Side-chain changes in a minibinder against replication initiator protein A

The target is the bacterial replication initiator protein A, N-terminal domain protein.

Target sequence: MTGLDQFSAITLEQMQTSESFFRMPWVLWEDTHYQNLVSDGKTLYGMMKNRLELSAKNGWVDEVGRVYIQFSNAEIQRYFNCSKPKAIKLKNALADYGLIYEVNQYSNADGQVANRIYVGNVMTYDAEKYKQERIERQEKAFQKRQEQHQKTPSKNILPGGQKN

Starting binder: SEEEIEEVYEEVIEILKFLLKKSKQLAKRQMYRWLIQKAEEAYKEGDLEMLRRALKVAKEFYKEYKREQQ

Backbone model:
């Protein structure tokens, strides 16, 4: 209970209000916090995050609005062509990074147990820095729209960088 | 520059198409296809920043492929 309550799970409200919600967050590849998470782990997180759309459509939402999924070890083994111990190791890595939280289910309709997996939000940047990066992206999009209005290729080249 | 956009795009696509030819793993193939799509979108928009992000990830996939061959 306290562990899940401290976990920053993706909520139904976040899914409904975000136009930029998509499958693979660039921060997993760009932030040094995630540098030691193996690529298969990052991939698994993206696959689990994609499953949230089906779960939301099916009403798999807990009492406080957190969306949960099911994703079996067998599915992981099939997608990653790996052993069961490796599938478990990938899930443990994601849990250690705070990217998922798995909860045992009690109700035994058929002898157990489709665990609930909550998909976590990625680590957030400094709020001030993130706001500035968002403003800069909006300004670049505005400039691009102005360039399209002129219908001439422009010397305005988007700067290379790690920005959302 | 327009030349940089073309050069980075071509490198991303070359890496990912190679990896797609070599990999039979469903998860990795899904990721390679996703990244190709992102690179194509970035190329159409002239988004050099996004192309460089895609290239960095493609290179990490290539390094992993090389390690798995050892």
């Amino acid at each position: 209970m306290t562990g899940l309550d401290q976990f920053s799970a993706i909520t139904l409200e976040q899914m409904q209000t975000s136009e930029s919600f998509f499958r693979m967050p660039w921060v997993l590849w760009e932030d040094t916090h995630y540098q030691n998470l193996v690529s298969d782990g990052k991939t698994l997180y993206g696959m689990m995050k994609n499953r949230l759309e089906l779960s939301a459509k099916n009403g798999w939402v807990d009492e406080v609005g957190r969306v949960y999924i099911q994703f079996s070890n067998a599915e992981i083994q099939r997608y990653f062509n790996c052993s069961k111990p490796k599938a478990i190791k990938l899930k443990n890595a994601l849990a250690d990074y705070g990217l998922i939280y798995e909860v045992n289910q009690y109700s035994n309709a058929d002898g157990q147990v489709a665990n609930r997996i909550y998909v976590g939000n990625v680590m957030t940047y400094d709020a001030e820095k993130y706001k500035q990066e968002r403003i800069e992206r909006q300004e670049k999009a505005f400039q691009k729209r102005q360039e399209q209005h002129q219908k001439t290729p422009s010397k305005n080249i988007l700067p290379g960088g790690q920005k959302n | 520059s327009e030349e940089e956009i073309e050069e980075v795009y071509e490198e991303v696509i070359e890496i990912l198409k190679f990896l797609l030819k070599k990999s039979k793993q469903l998860a990795k193939r899904q990721m390679y296809r996703w990244l190709i799509q992102k690179a194509e979108e970035a190329y159409k928009e002239g988004d050099l920043e996004m192309l460089r992000r895609a290239l960095k990830v493609a290179k990490e996939f290539y390094k992993e492929y090389k390690r798995e061959q050892q």

Every structure and every effect on binding described here comes from computation, not from experiment.

1. The M50A+F61W mutant, modelled with the target, appears to be a far weaker binder than the starting design, which remains the running best. In that design, binder Met50 packs against target Trp26 and binder Phe61 against target Trp29, both from helix 3. The mutant has no reliable predicted pose. Alanine may leave a gap, or tryptophan may be too bulky, but the two effects cannot be separated.

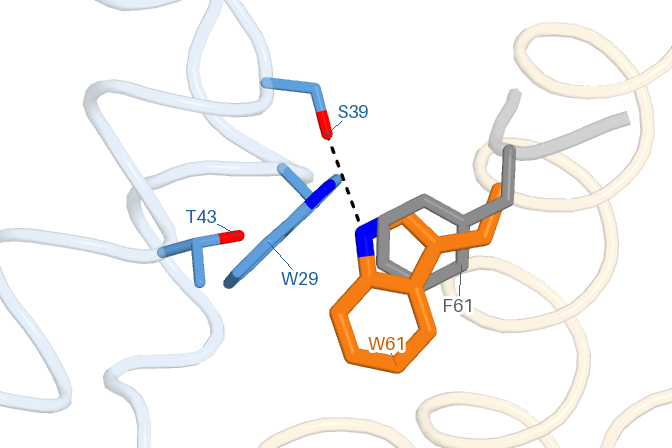
F61W near target Trp29, Ser39 and Thr43, with the old side chain gray, the new one orange and target residues blue. Dashes in these pictures mark polar contacts in a single prediction; the text follows the consensus of the predictions, so the two can differ.

2. Next comes M31I+M50L, predicted to bind more tightly than the running best. Ile31 in helix 2 keeps methionine's contacts with target Met24 and Thr43, and Leu50 stays against target Trp26. Binder Lys56 also gains a hydrogen bond to the backbone of target Trp29. Branched side chains are less flexible than methionine and may fill the same space at a lower entropic cost, though neither mutation can be credited alone. Both are carried forward.

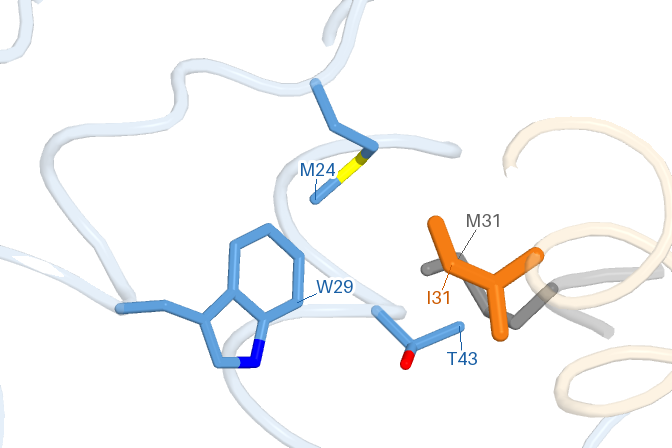
M31I beside target Met24, Trp29 and Thr43.

3. For the binder carrying Q25R, predicted association is less favorable than for the running best. Binder Gln25, in the loop before helix 2, packs on target Phe80 and hydrogen-bonds to its backbone. Arginine keeps that bond and adds a salt bridge to target Asp40, but loses the packing. The pose shifts, bringing binder Trp34 against target Arg23 and Trp29 and breaking the hydrogen bond from binder Lys56. A new salt bridge, it seems, need not repay a disturbed fit.

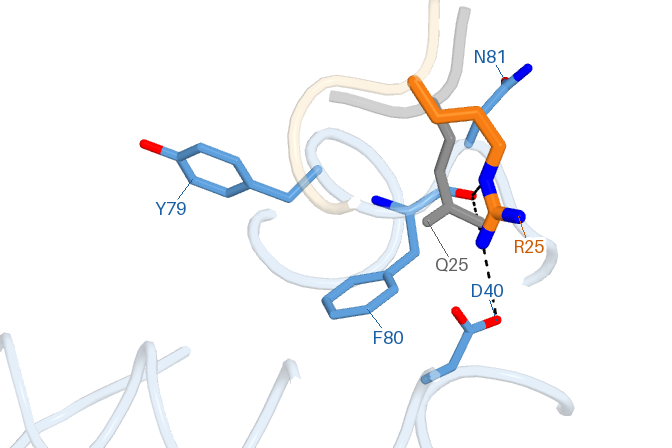
Q25R with target Asp40, Tyr79, Phe80 and Asn81.

4. Modelled in the complex, A27V+E64S looks like a much weaker binder. Binder Ala27, early in helix 2, packs on target Tyr79 and Phe80 and forms a backbone hydrogen bond with Tyr79. Valine packs on target Thr43, Met47 and Phe80 instead, and in the shifted pose both it and binder Leu26 lose their hold on Tyr79. In helix 3, Ser64 lacks glutamate's hydrogen bond to target Ser39. New contacts from binder Glu60 to target Trp29 do not compensate. Valine may be too large here, although either mutation could contribute.

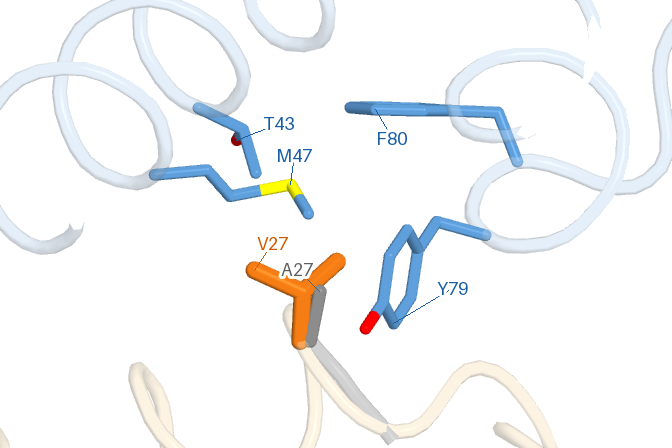
A27V near target Thr43, Met47, Tyr79 and Phe80, with the old binder overlaid on the new pose.

5. With K28Y+A54V+K56Q+F61S, the expected result is a far looser binder. In the running best, Lys28 only grazes target Asp40 and Ala54 target Trp26, while Lys56 bonds to the backbone of target Trp29 and Phe61 packs on target Trp29 and Ser39. The mutant cannot be placed with confidence. Removing the aromatic ring at binder position 61 is a plausible cause, but the other mutations may share the blame.

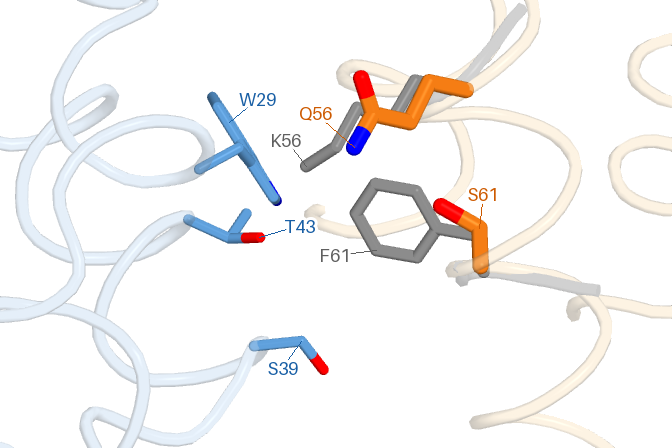
F61S and K56Q near target Trp29, Ser39 and Thr43, with the mutant overlaid on the earlier pose.

6. For L26I+R53A, computed association is strongly disfavored relative to the running best. Binder Ile26 preserves leucine's packing and backbone hydrogen bond with target Tyr79. Ala53 in helix 3 still touches target Trp26, as binder Ala54 now does, but arginine's salt bridge to target Glu30 is gone, along with the hydrogen bond from binder Lys56. The missing charge pair is the most visible explanation, though isoleucine also suits a helix less well than leucine.

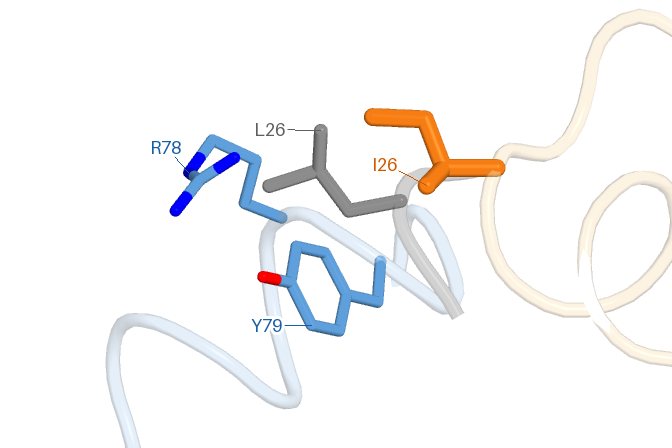
L26I beside target Arg78 and Tyr79.

7. The V12A+E14K+K17E+K38Q mutant appears in the model to be a stronger binder. Binder positions 12, 14 and 17 lie in helix 1 and make no lasting contact with the target before or after. In helix 2, Gln38 packs on target Trp26 as lysine did. The contacts do not explain the gain, which might come from losing a positive charge at the interface or from changes within the binder. All these mutations enter the running best.

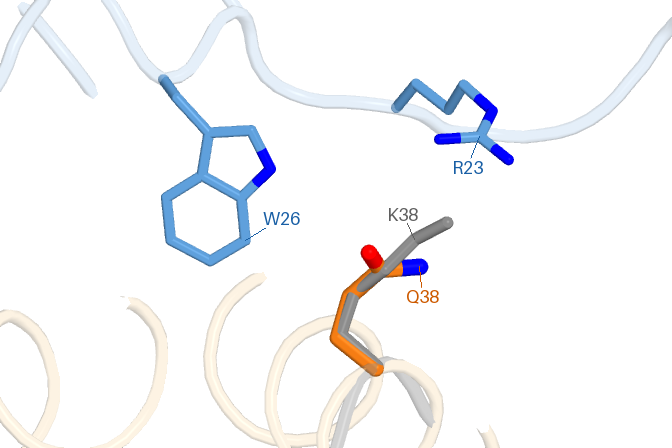
K38Q near target Arg23 and Trp26, with the old binder overlaid on the new pose.

8. Here the mutant is L26W+K28L+Q30N+W34N, and its predicted binding is far looser. All the mutations fall in helix 2. Binder Lys28 and Gln30 touch the target only lightly, but Leu26 holds target Tyr79, and Trp34 spreads across target Phe22, Met24, Trp26 and Trp29. No dependable pose emerges for the mutant. A small polar asparagine could hardly cover that hydrophobic patch, which makes W34N a likely but unproven cause.

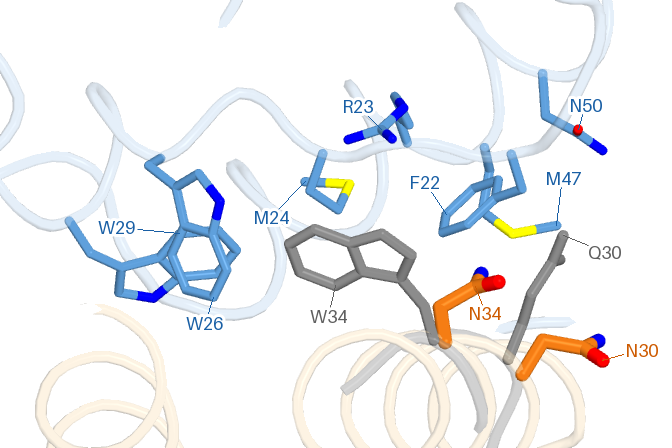
W34N and Q30N near target Phe22, Met24, Trp26, Trp29 and Met47, with the mutant overlaid on the earlier pose.

9. With Q25W+E64T, the model favors association less than it does for the running best. Binder Trp25 packs on target Asn81, giving up glutamine's hydrogen bond and packing with target Phe80. Thr64 removes a negative charge near target Asp40, but also the hydrogen bond to target Ser39. As the pose shifts, binder Gln38 gains a hydrogen bond to target Trp26, while binder Phe61 leaves target Trp29. The losses apparently outweigh the gains.

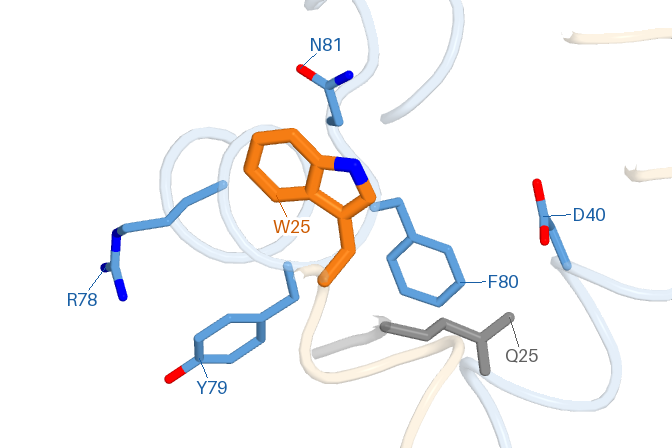
Q25W near target Asp40, Arg78, Tyr79, Phe80 and Asn81.

10. The Q25F+W34F mutant is modelled as a much weaker binder. Its placement on the target is uncertain, so only the old contacts can guide us. Phenylalanine has no side-chain group to replace the hydrogen bond from binder Gln25 to target Phe80, and it offers less surface than binder Trp34 to the patch around target Met24 and Trp26. Either shortfall could matter.

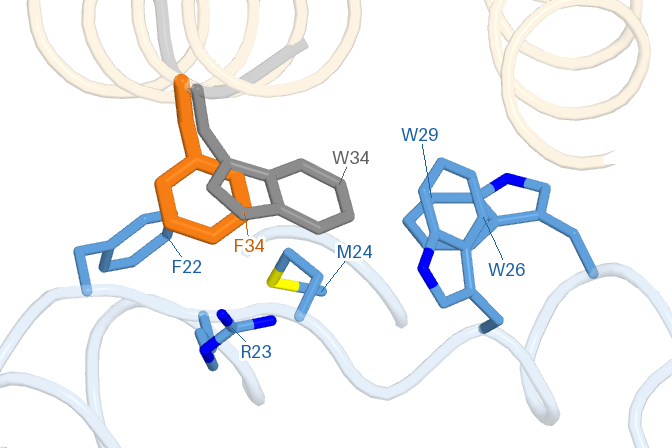
W34F near target Phe22, Met24, Trp26 and Trp29, with the mutant overlaid on the earlier pose.

11. The single mutation V57I is predicted to give a looser binder than the running best. Binder Val57 in helix 3 packs against target Trp26 and Trp29. Isoleucine keeps both partners, and binder Arg53 adds packing on target Glu30, so no lost contact accounts for the result. Perhaps valine already fills the space, and the extra carbon crowds the rings.

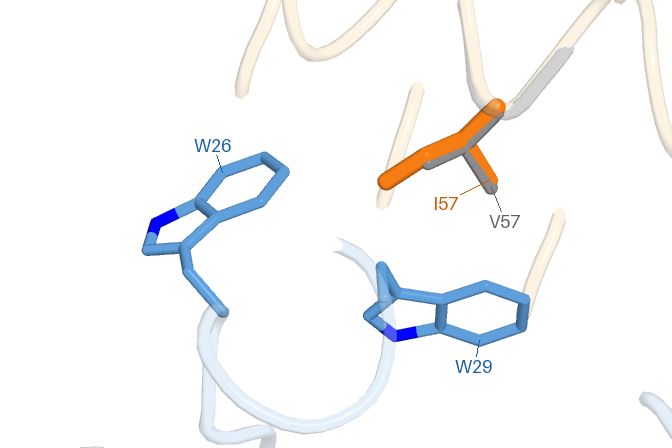
V57I against target Trp26 and Trp29, with the old binder overlaid on the new pose.

12. For the binder carrying Q30M, computed association is favored over the running best. Binder Gln30 in helix 2 merely brushes target Phe22 and Met47, whereas methionine packs on both and on target Tyr79. A flexible nonpolar side chain probably suits these hydrophobic neighbors better than an amide does. The gain comes even though binder Ala27 loses contact with target Met47, and binder Ile31 with target Thr43. Q30M joins the running best.

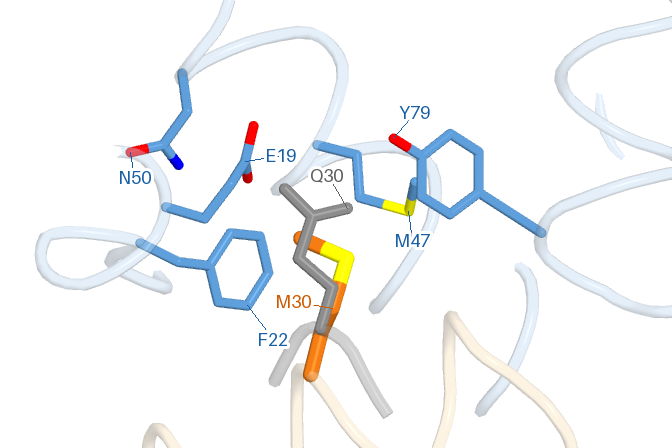
Q30M among target Phe22, Met47 and Tyr79.

13. The R33K mutant, modelled with the target, seems to bind about as well as the running best. Binder position 33 is in helix 2, but neither arginine nor lysine there holds a steady contact with the target. The swap also preserves the positive charge, so little change is reasonable. Arg33 stays.

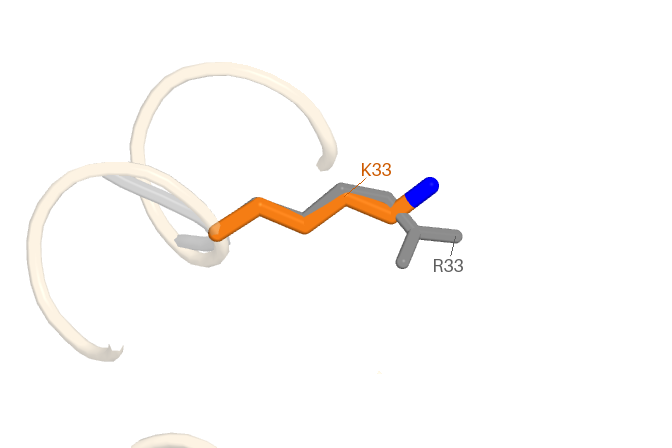
R33K, with no target residue close enough to be drawn.

14. With V8T, the binder is expected to be about as tight as the running best. Position 8 lies in the binder's helix 1, where neither side chain engages the target. Threonine resembles valine in shape, with a hydroxyl in place of a methyl group. The pose shifts without a clear benefit, and Val8 is retained.

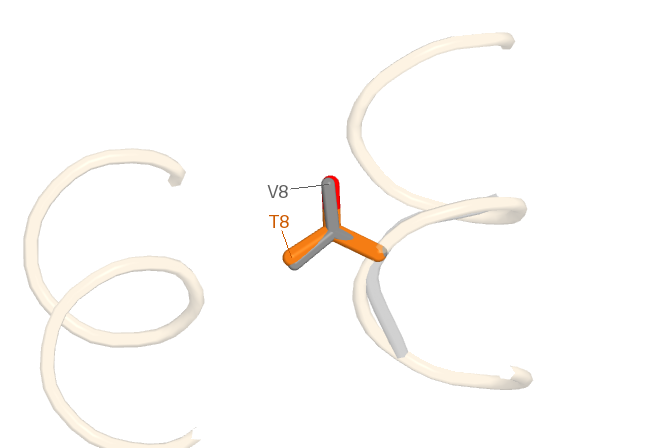
V8T, with the old binder overlaid on the new pose and no target residue near enough to show.

15. For L26F+K28M+E49N+E60D, predicted association is far less favorable. Binder Phe26 keeps leucine's contacts with target Tyr79, and Met28 packs on target Asp40 and Thr43, where lysine only skimmed Asp40. In helix 3, position 49 stays clear of the target, and Asp60 loses glutamate's faint touch on target Trp29. The pose shifts and binder Met30 leaves target Tyr79, while binder Ala27 and Glu64 gain contacts. These changes do not clearly explain so large a drop, though asparagine and aspartate may also destabilize the helix.

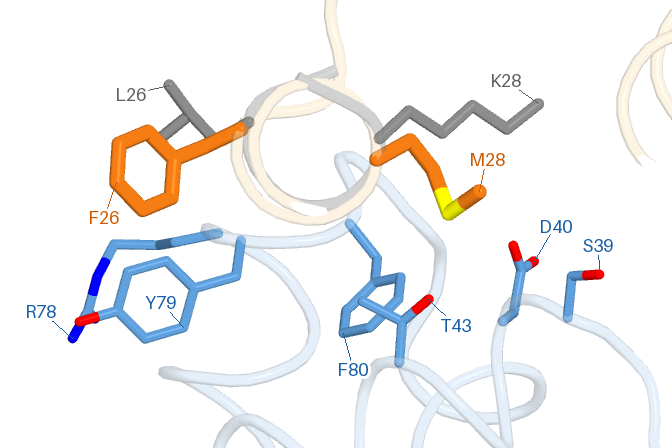
L26F and K28M near target Asp40, Thr43, Tyr79 and Phe80.

16. The Q25N mutant appears weaker in the modelled complex. Like glutamine, asparagine in this binder loop packs on target Phe80 and hydrogen-bonds to its backbone, so the contacts offer no explanation. With one methylene fewer, the amide may reach its partner in a less comfortable geometry.

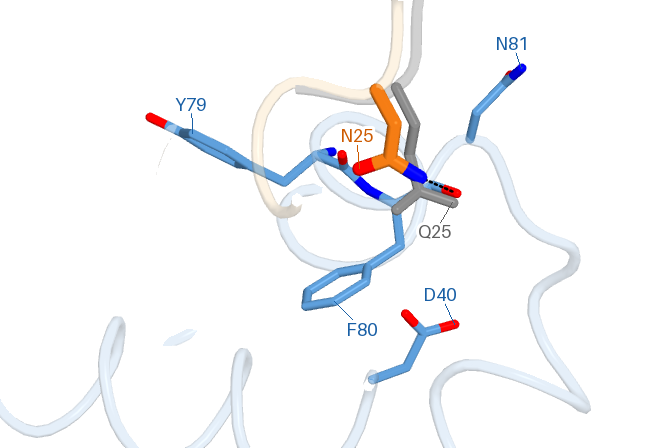
Q25N beside target Asp40, Tyr79, Phe80 and Asn81.

17. The combination E6R+Q25N is predicted to bind more loosely than the running best. Binder position 6, in helix 1, makes no stable target contact with either charge. Asn25 again keeps its contacts with target Phe80, but binder Met30 loses target Tyr79 and binder Phe61 loses target Ser39. Since Q25N alone also lowers predicted binding, it probably accounts for the result, and E6R does not rescue it.

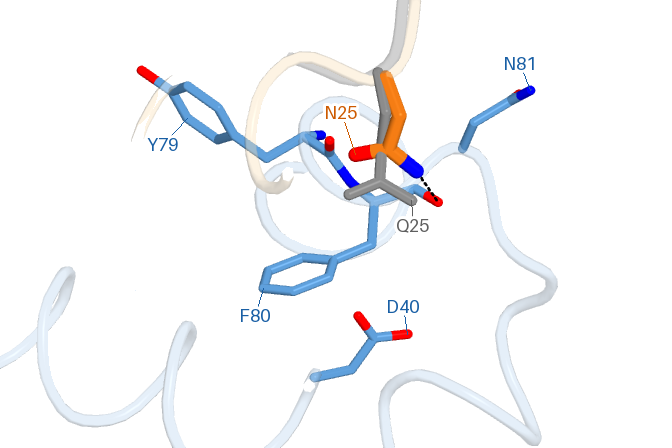
Q25N in the E6R+Q25N mutant, with target Asp40, Tyr79, Phe80 and Asn81.

18. For the binder carrying L26Y+F61K, modelled association is strongly disfavored. Binder Leu26 normally rests on target Tyr79, and binder Phe61 on target Trp29 and Ser39. The mutant yields no trustworthy pose. Tyrosine adds bulk at one site, while lysine replaces a flat ring with a flexible charged chain at the other. Every mutant altered at either position has fared far worse, but always with other mutations present.

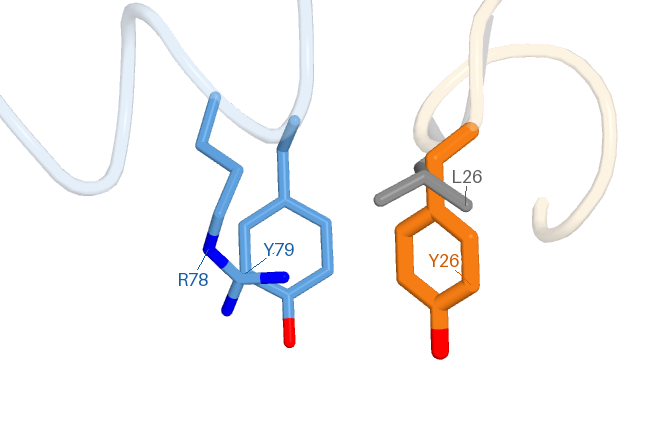
L26Y near target Arg78 and Tyr79, with the mutant overlaid on the earlier pose.

19. The E60I mutant is seemingly no different in predicted binding from the running best. Binder Glu60 in helix 3 scarcely reaches target Trp29, and isoleucine makes no persistent contact. Binder Arg53 gains packing on target Glu30, while binder Trp34 loses it on target Trp29. A hydrophobic side chain apparently adds little when it finds nothing to pack against, and Glu60 stays.

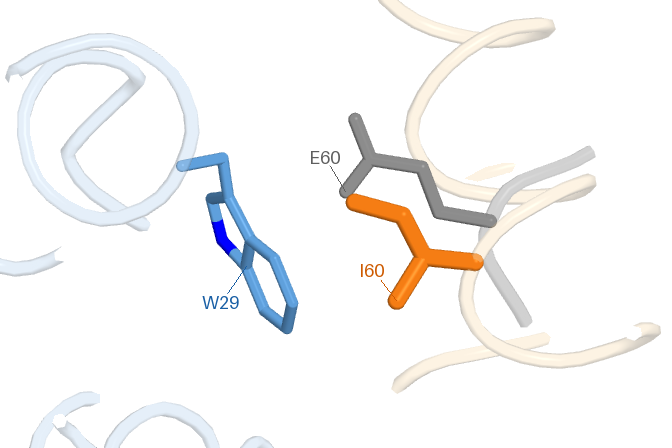
E60I near target Trp29.

The best design overall is the one from mutant 12, carrying V12A+E14K+K17E+Q30M+M31I+K38Q+M50L. It is predicted to bind far better than the starting design, and its interface is modelled with confidence.

Final binder: SEEEIEEVYEEAIKILEFLLKKSKQLAKRMIYRWLIQQAEEAYKEGDLELLRRALKVAKEFYKEYKREQQ

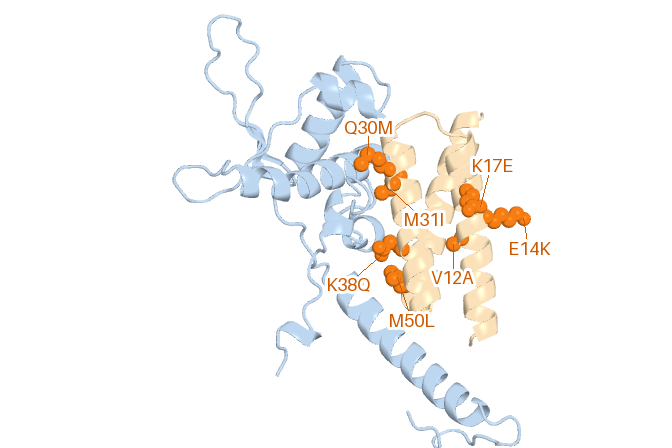
The final complex, with the target pale blue, the binder pale orange and the side chains that differ from the start as orange spheres.

The predictions favor a binder that covers target Trp26 and Trp29 with closely fitted, mostly hydrophobic side chains from helices 2 and 3. These include a broad tryptophan at binder position 34, phenylalanine at 61, a compact valine at 57, and aliphatic residues at 31, 35 and 50, with Gln38 alongside. Around target Tyr79 and Phe80, they favor leucine at binder position 26 and a small alanine at 27, both making backbone hydrogen bonds to Tyr79. The clearest single gain is methionine at binder position 30, which reaches target Phe22, Met47 and Tyr79.

The favored polar contacts run from binder Gln25 to the backbone of target Phe80, from binder Arg53 to target Glu30, and from binder Glu64 to target Ser39. The predictions argue against shortening Gln25, replacing it with arginine or enlarging Val57. Less directly, since these mutations came in groups, they warn against extra bulk at binder positions 26 and 27, replacing Trp34 or Phe61, and removing the side chains that reach target Glu30 and Ser39. Single changes at binder positions 8, 33 and 60, which have little or no contact with the target, make little predicted difference.